Q: What are we working with? The target is subunit F of an archaeal A-type ATP synthase: MAGMEIVAIGDRDTVIGFKLAGVSSAFEVDDPESAKRILKDVFQMQNVGVVIITEKLADQIRAFIERLTESADLPILIEVPDKTGPKGGPDPIQALIKKAVGIEIKI

The starting binder is a nanobody: QVQLVEYGGGSVQAGGYLRLSCVASGSISSFNLMGWYRQAPGKERELVASILSGGGTSYADSVKGRFTISRDNAKNTVYLQMNSLKPEDTAVYYCAAAGPGSSYYDYWGQGTQVTVSS

The predicted pose of the binder on its target:
């Protein structure tokens, strides 16, 4: 994933968690129409490798996501719970990315 | 209050080049998404290029290979390098940005004229 950007889309707590983990483009979104607009734009971009979206938003736009991912190899779409555990736990963001892309990330 | 100000517009002969810049000022220091739109007389405003804060980019088919978007996040500035200009590129060019926590272009500059003569 060298040279590829990760984009996050979710509620405020999710966005804060991903920004702390180093995701530079994190969109705070609470409605399905805004999520669709961002996804459409991001899926047309170069150098975006992973899009992370909360399950709550993804569930509201399932048909849209299916169409979007059907036509593109990248970016990879990862769904996460609405809240991420930013303290004291394992690195859940790296674990989720590793699962989605099949890459072991050494810390 | 956020302000976007475009610089670098002007007149040039076909085959020439221009570099536009757009400086964001005011109370906002960063944007997830910045971009350039253009509007020719009698036409709808169209997206030319966009760039994410992490470097992801998109270009209109009509400018791919000729235009390059870049940004300097520390200066809240986005650039558009326009090479191999054609008369069809004549338009008012607008800078746009999505504010913090926004997924939509909320901020727009006043526009700068680019004129390409044959």
């Amino acid at each position: 994933m060298a040279g590829m950007e990760i984009v996050a889309i979710g509620d405020r707590d999710t966005v804060i968690g991903f920004k702390l983990a180093g995701v530079s483009s994190a969109f705070e979104v609470d409605d399905p129409e805004s999520a669709k607009r961002i996804l459409k734009d991001v899926f047309q971009m170069q150098n975006v490798g992973v899009v992370i979206i909360t399950e709550k938003l993804a569930d509201q736009i399932r048909a849209f996501i299916e169409r979007l991912t059907e036509s593109a190899d990248l970016p990879i779409l990862i769904e996460v719970p609405d809240k991420t555990g930013p303290k004291g736990g394992p690195d859940p963001i790296q674990a989720l990315i590793k699962k989605a892309v099949g890459i072991e990330i050494k810390i | 209050q956020v302000q976007l100000v475009e610089y670098g517009g002007g007149s040039v002969q076909a085959g020439g080049y221009l570099r536009l810049s757009c400086v964001a000022s005011g109370s906002i220091s960063s944007f997830n998404l910045m971009g350039w739109y253009r509007q020719a007389p009698g036409k709808e405003r169209e997206l030319v290029a966009s760039i994410l804060s992490g470097g992801g980019t998109s270009y209109a088919d009509s400018v791919k290979g000729r235009f390059t978007i870049s940004r300097d996040n520390a200066k809240n500035t986005v650039y558009l390098q326009m090479n191999s200009l054609k008369p069809e590129d004549t338009a008012v060019y607008y800078c746009a940005a999505a504010g913090p926590g926004s997924s939509y272009y909320d901020y727009w500059g006043q526009g700068t004229q680019v004129t390409v003569s044959s």

A: The site includes target strand residues Glu5 and Ser25 to Glu28, helical residues such as Arg37 and Ile38, and a loop around Met45. The nanobody meets it mainly through CDR2, with help from CDR1 and CDR3. Numbering runs sequentially along each chain and follows no antibody scheme. None of these binders has been made or assayed, so structures and outcomes alike are predictions.

Q: With the starting design as the current lead, what does T57I in CDR2 do?

A: It leaves predicted binding about the same. Binder Thr57 hydrogen-bonds to target Gln46, backbone to backbone, and isoleucine keeps that bond, which probably explains the tolerance. Binder Leu52 gains contact with target Ser25, but the substitution is not kept.

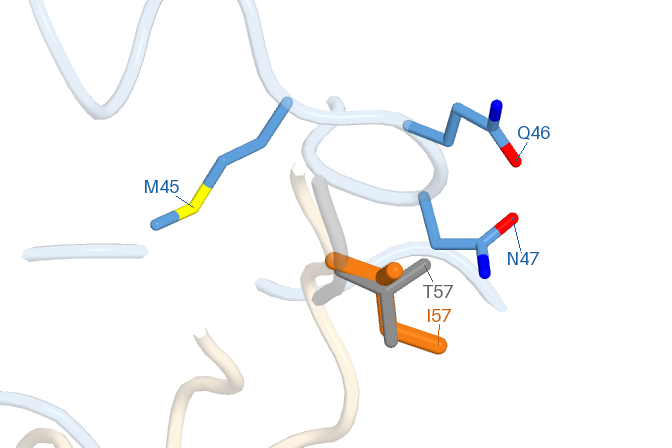
T57I beside target Met45, Gln46 and Asn47, with the old side chain gray, the new one orange and target residues blue. Each close-up shows one of several predicted models, with close polar atoms joined by dashes; some don't hold up in repeat predictions, and the text doesn't count them.

Q: What about G54R and S58Y in CDR2, with S103F in CDR3?

A: This variant comes out far behind in the prediction. In the current lead, the Gly54 backbone hydrogen-bonds to target Glu5 and Ser25, while binder Ser58 and Ser103 rest against target Met45 and Ile38, respectively. With all three enlarged, the nanobody cannot be placed reliably. Crowding is plausible, but no single substitution can be blamed.

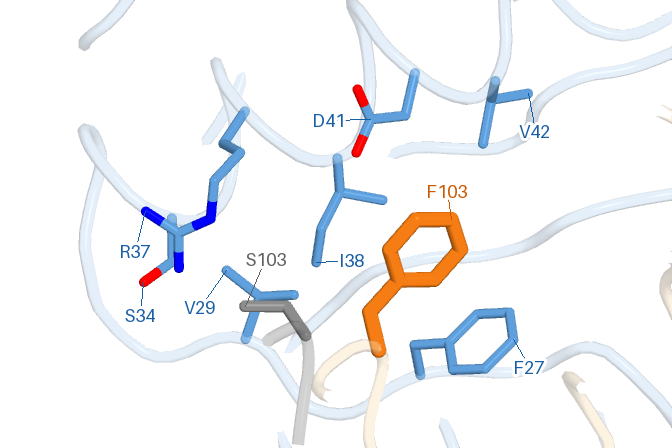
S103F among target residues including Phe27, Arg37 and Ile38.

Q: And S58L with S102M and S103V?

A: It finishes roughly level in silico, so the current lead stays. Binder Leu58 reaches target Gln44 as well as Met45, and Val103 adds target Ser34 to Ile38. Met102 in CDR3 only grazes target Phe27, as serine does. The extra contact brings no evident benefit.

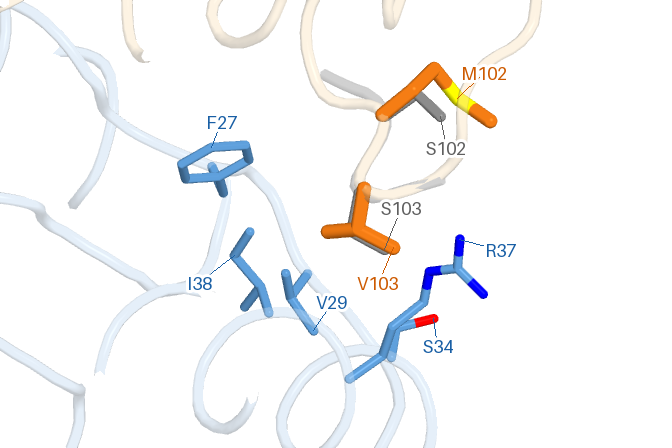
S103V and S102M near target Phe27, Ser34 and Ile38.

Q: How does N32S in CDR1 fare?

A: It is predicted to diminish binding. Binder Asn32 hydrogen-bonds to the backbone of target Ala26 and lies against Ser25 and Phe27. The shorter serine keeps the bond and the Phe27 contact but no longer reaches Ser25, which may account for the loss in this setting.

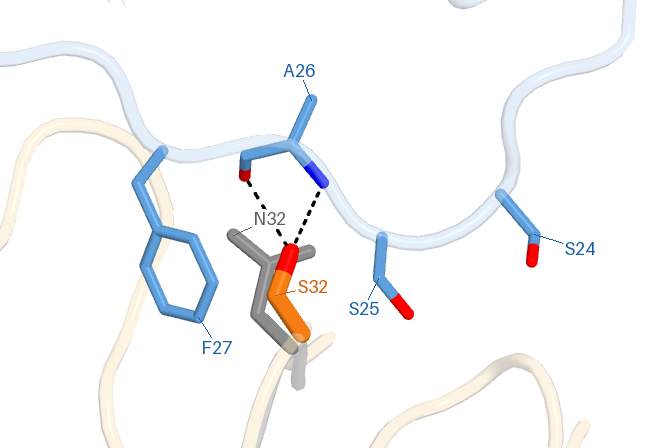
N32S alongside target Ser24 through Phe27.

Q: What happens with G56Y in CDR2?

A: It underperforms badly in silico. The backbone of binder Gly56 hydrogen-bonds to target Glu5, and the tyrosine variant has no dependable bound arrangement. Glycine fits tight spaces and allows backbone angles that other residues resist, so a large ring may disturb the loop around Glu5.

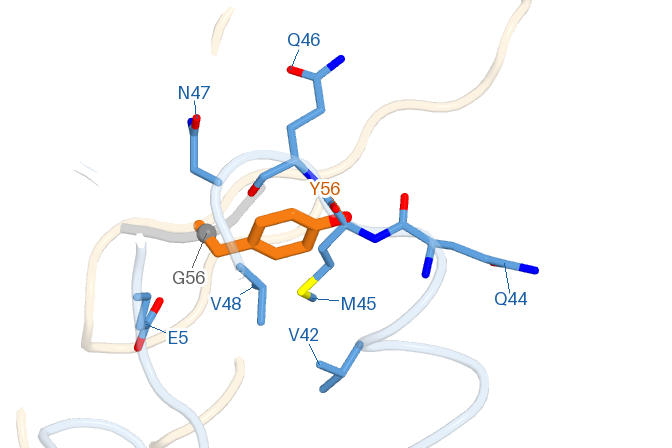
G56Y laid onto the earlier design's pose, near target Glu5, Met45 and Val48.

Q: Suppose N32W, L52Y and S53R are combined?

A: Together they are predicted to diminish binding sharply. Binder Leu52 normally nestles against target Glu5, Phe27 and Met45, while its CDR2 neighbor Ser53 hydrogen-bonds to target Ser24 and Ser25. Enlarging both, along with binder Asn32, may overfill this surface, though there is no trustworthy model of the complex to show it.

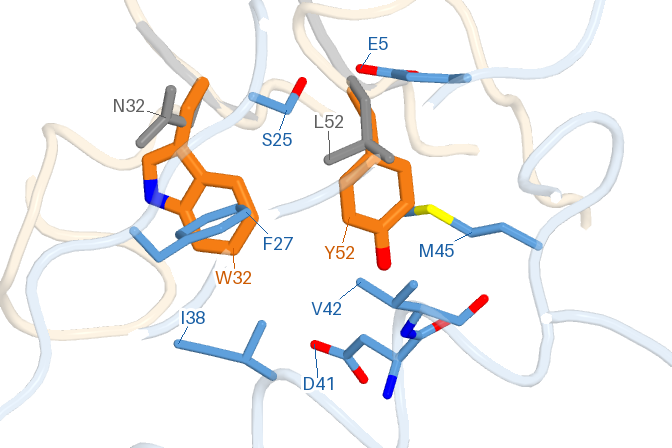
L52Y and N32W laid onto the earlier design's pose, near target Ser25, Phe27 and Met45.

Q: What does G54Q do alone?

A: It falls far behind in the prediction, and its position on the target is uncertain. Binder Gly54 engages target Glu5 and Ser25 through its backbone. Glutamine has the same backbone groups, so the likely problem is room or loop shape.

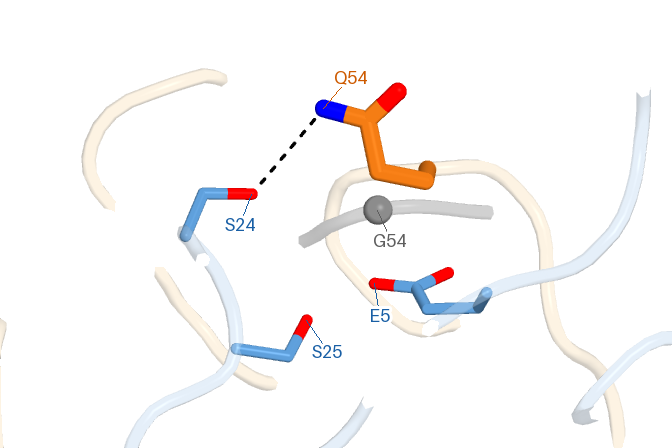
G54Q next to target Glu5, Ser24 and Ser25.

Q: And L52T?

A: That greatly underperforms the current lead in silico, with no convincing docked structure. Threonine is shorter and more polar than leucine, and probably cannot cover the hydrophobic patch formed by target Phe27 and Met45.

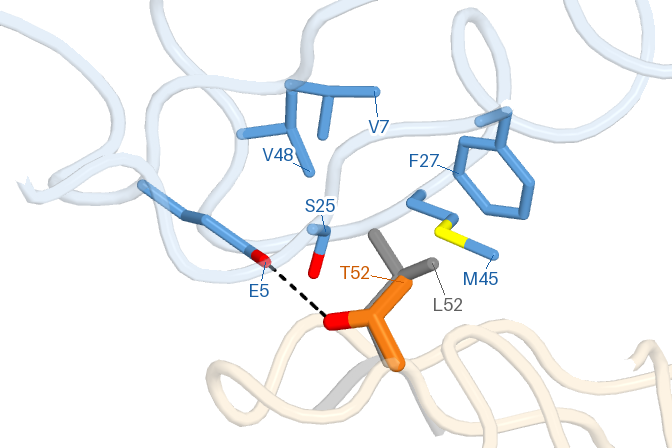
L52T facing target Glu5, Phe27 and Met45.

Q: How about G101L in CDR3?

A: It is predicted to boost binding, and the variant becomes the current lead. Binder Gly101 hardly reaches target Glu28. Leucine settles against target Arg12, Ile16 and Ala26, and its backbone hydrogen-bonds to that of Glu28. It seems to fill unused space between helix and strand, burying nonpolar surface.

Elsewhere, binder Ser103 gains contact with target Phe27 and a hydrogen bond to Arg37. Target Ser25 picks up contact with binder Leu52 but loses its bond to Gly54.

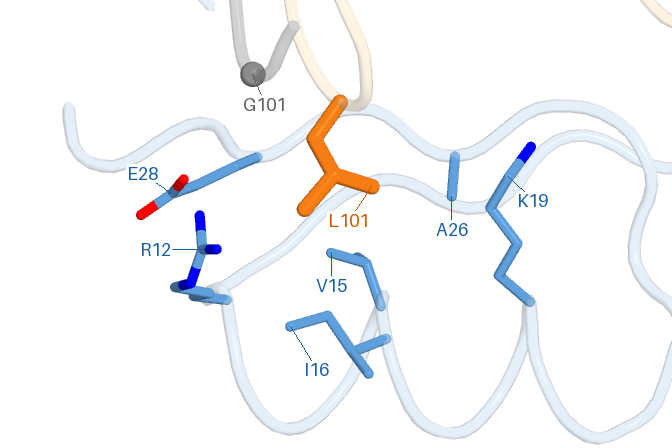
G101L with target Arg12, Ile16, Ala26 and Glu28.

Q: What does S53P do on that background?

A: It comes out ahead in the prediction and joins G101L in the current lead. The hydrogen bonds from binder Ser53 to target Ser24 and Ser25 give way to proline packing against the same residues. Binder Gly54 regains its bond to Ser25, and binder Leu33 meets target Phe27. Proline restricts the backbone, so it may hold CDR2 in a shape worth more than the lost bonds.

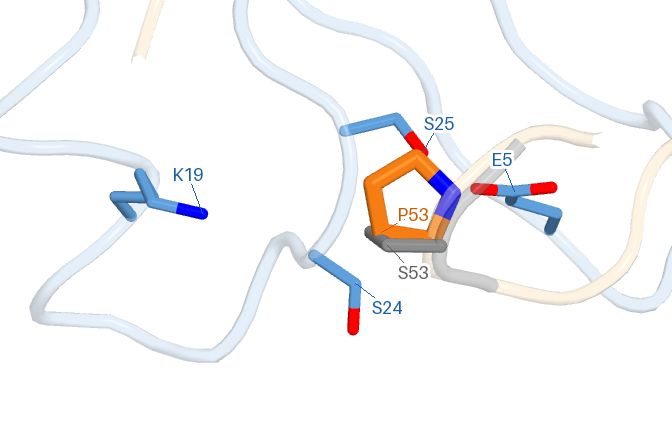
S53P near target Glu5, Ser24 and Ser25.

Q: What of N32L, L52F and T57Y together?

A: They are predicted to diminish binding greatly. Binder Phe52 reaches target Val7 and Val42 while leaving Ser25, and Tyr57 adds packing against target Gln46 and Asn47. However, Leu32 loses the hydrogen bond to target Ala26, and binder Leu33, Ser58 and Leu101 lose touch with target Phe27, Met45 and Arg12, respectively. The rings may gain local contact by shifting the wider interface, though the individual effects cannot be separated.

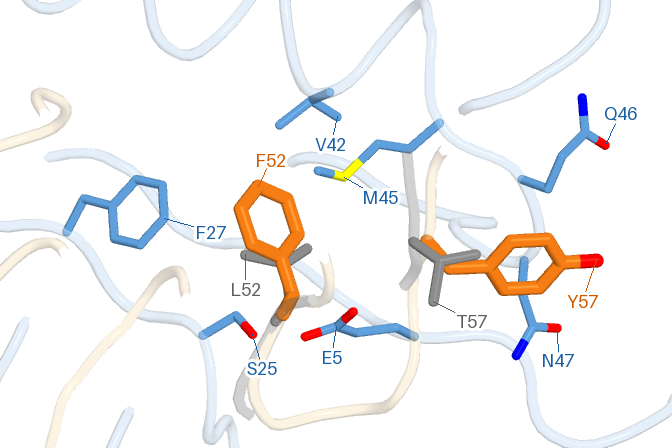
L52F and T57Y with target Phe27, Val42, Gln46 and Asn47.

Q: And L52F with P53S and G54S?

A: This variant lands far behind in the prediction and has no well-defined binding position. It enlarges binder Leu52 beside target Phe27 and Met45, removes the proline next to target Ser24 and Ser25, and replaces a glycine bonded to target Glu5. Any of these could unsettle CDR2.

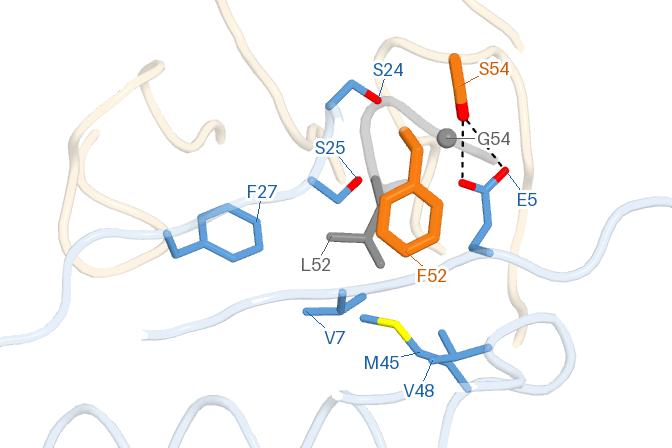
L52F and G54S near target Glu5, Ser25, Phe27 and Met45.

Q: How does N32G with S58Y and Y59G compare?

A: It is about even in silico and is not carried forward. Binder Gly32 gives up target Ala26 and Phe27, Tyr58 trades target Met45 for Gln44, and Gly59 in CDR2 loses a marginal contact with target Gln46. Binder Leu33 and Ser103 also leave Phe27. The contacts do not explain why this costs so little when N32S does harm.

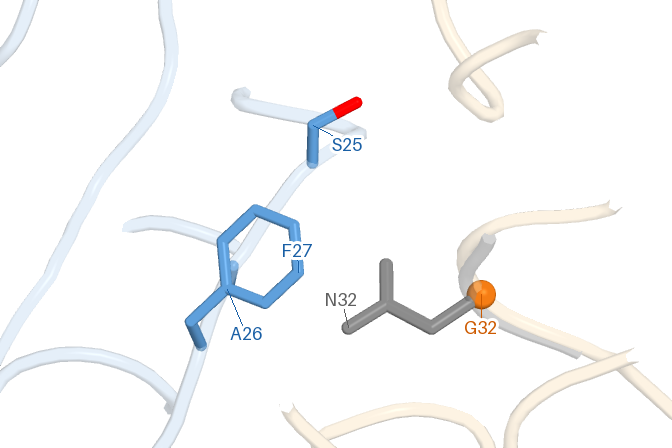
N32G beside target Ser25, Ala26 and Phe27.

Q: What about S50Q, G54Q and S103T?

A: The combination underperforms heavily in silico, and no reliable complex emerges. In the current lead, Ser50 in CDR2 only brushes target Met45, while Ser103 engages target Phe27, Arg37 and Ile38. G54Q, beside target Glu5, is very damaging alone in the starting design and may be enough here, leaving the other two unjudged.

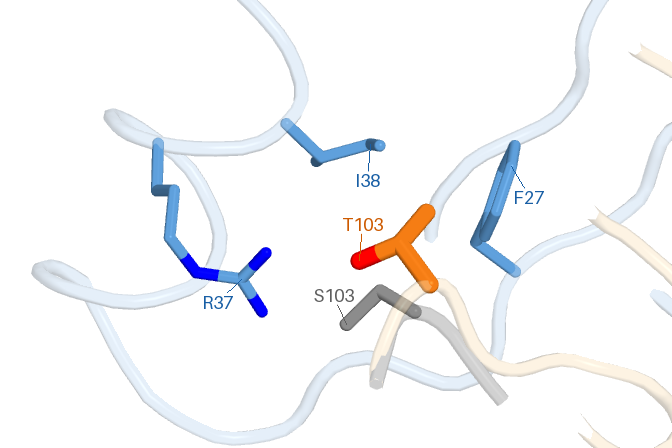
S103T laid onto the earlier design's pose, with target Phe27, Arg37 and Ile38.

Q: What is the effect of P53R?

A: It is predicted to diminish binding by a wide margin. Binder Arg53 touches target Ser24 and hydrogen-bonds to both Ser24 and Ser25. Yet binder Leu52 loses target Ser25, and Leu101 loses target Arg12 and Ile16. Replacing a compact ring with a long, flexible side chain apparently changes how the whole nanobody sits.

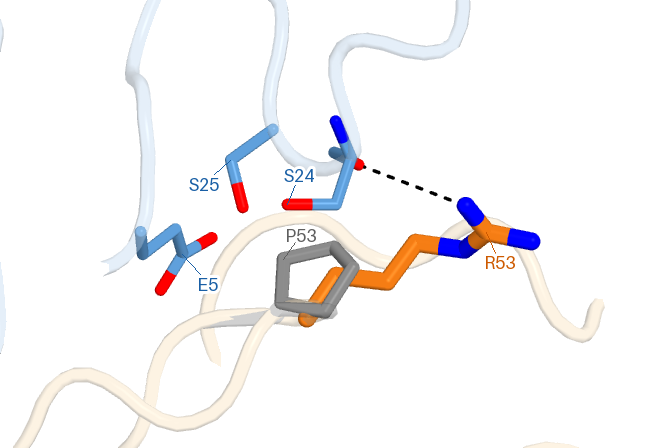
P53R with target Glu5, Ser24 and Ser25.

Q: And S58L and Y59F, with Y104D in CDR3?

A: This variant outperforms the current lead in silico and replaces it. Binder Leu58 extends from target Met45 to Asp41 and Gln44, while Phe59, like tyrosine, just skims target Gln46. Binder Tyr104 hydrogen-bonds to target Ser34 and leans on Arg37, whereas the negatively charged Asp104 forms a salt bridge with that arginine. Binder Asn32 loses contact with target Phe27, and Ser103 loses its backbone bond to Arg37.

Charge pairing and broader packing are both plausible contributors, but neither is isolated, and S58L also appears in an earlier variant that makes no headway.

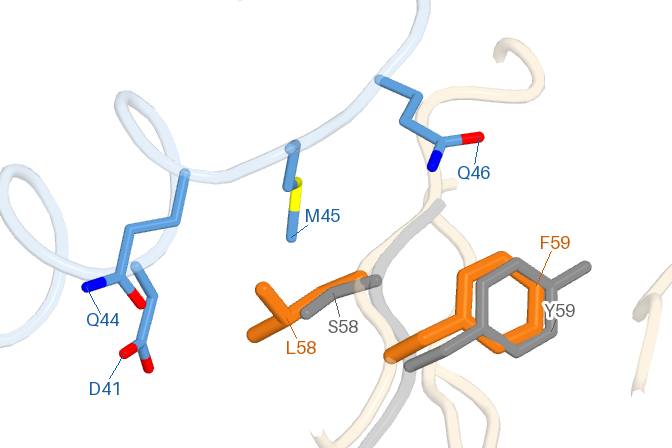
S58L and Y59F near target Asp41, Gln44, Met45 and Gln46.

Q: Which design is best overall?

A: The one carrying S53P, S58L, Y59F, G101L and Y104D. It comes out far ahead of the start in the prediction, with a confidently modelled interface.

Its sequence is: QVQLVEYGGGSVQAGGYLRLSCVASGSISSFNLMGWYRQAPGKERELVASILPGGGTLFADSVKGRFTISRDNAKNTVYLQMNSLKPEDTAVYYCAAAGPLSSDYDYWGQGTQVTVSS

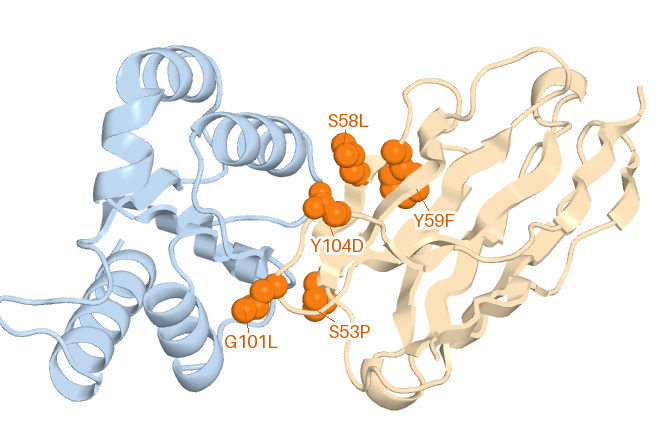
The whole final complex, with the target pale blue, the binder pale orange and side chains that differ from the start as orange spheres.

Q: So what does this target want from a binder?

A: The predictions favor a compact CDR2. Binder Leu52 covers target Phe27 and Met45, Pro53 fits against target Ser24 and Ser25, and Gly54 through Gly56 offer their backbones to target Glu5. In CDR3, they favor a hydrophobic Leu101 reaching target Arg12, Val15, Ile16 and Ala26, with its backbone bonded to Glu28. Binder Leu58 near target Met45 and an acidic Asp104 opposite target Arg37 are supported as part of a combination.

Binder Asn32, bonded to target Ala26, is preferable to serine but not indispensable. Position 57 bonds through its backbone and accepts threonine or isoleucine, and a small Ser103 suffices against target Phe27 and Ile38.

The predictions argue against bulky replacements for binder Gly54 or Gly56, threonine at 52 and arginine at 53. Aromatic residues at 52 also fare poorly, though they appear only in combinations. Added contacts seem worthwhile only when the rest of the interface stays largely in place.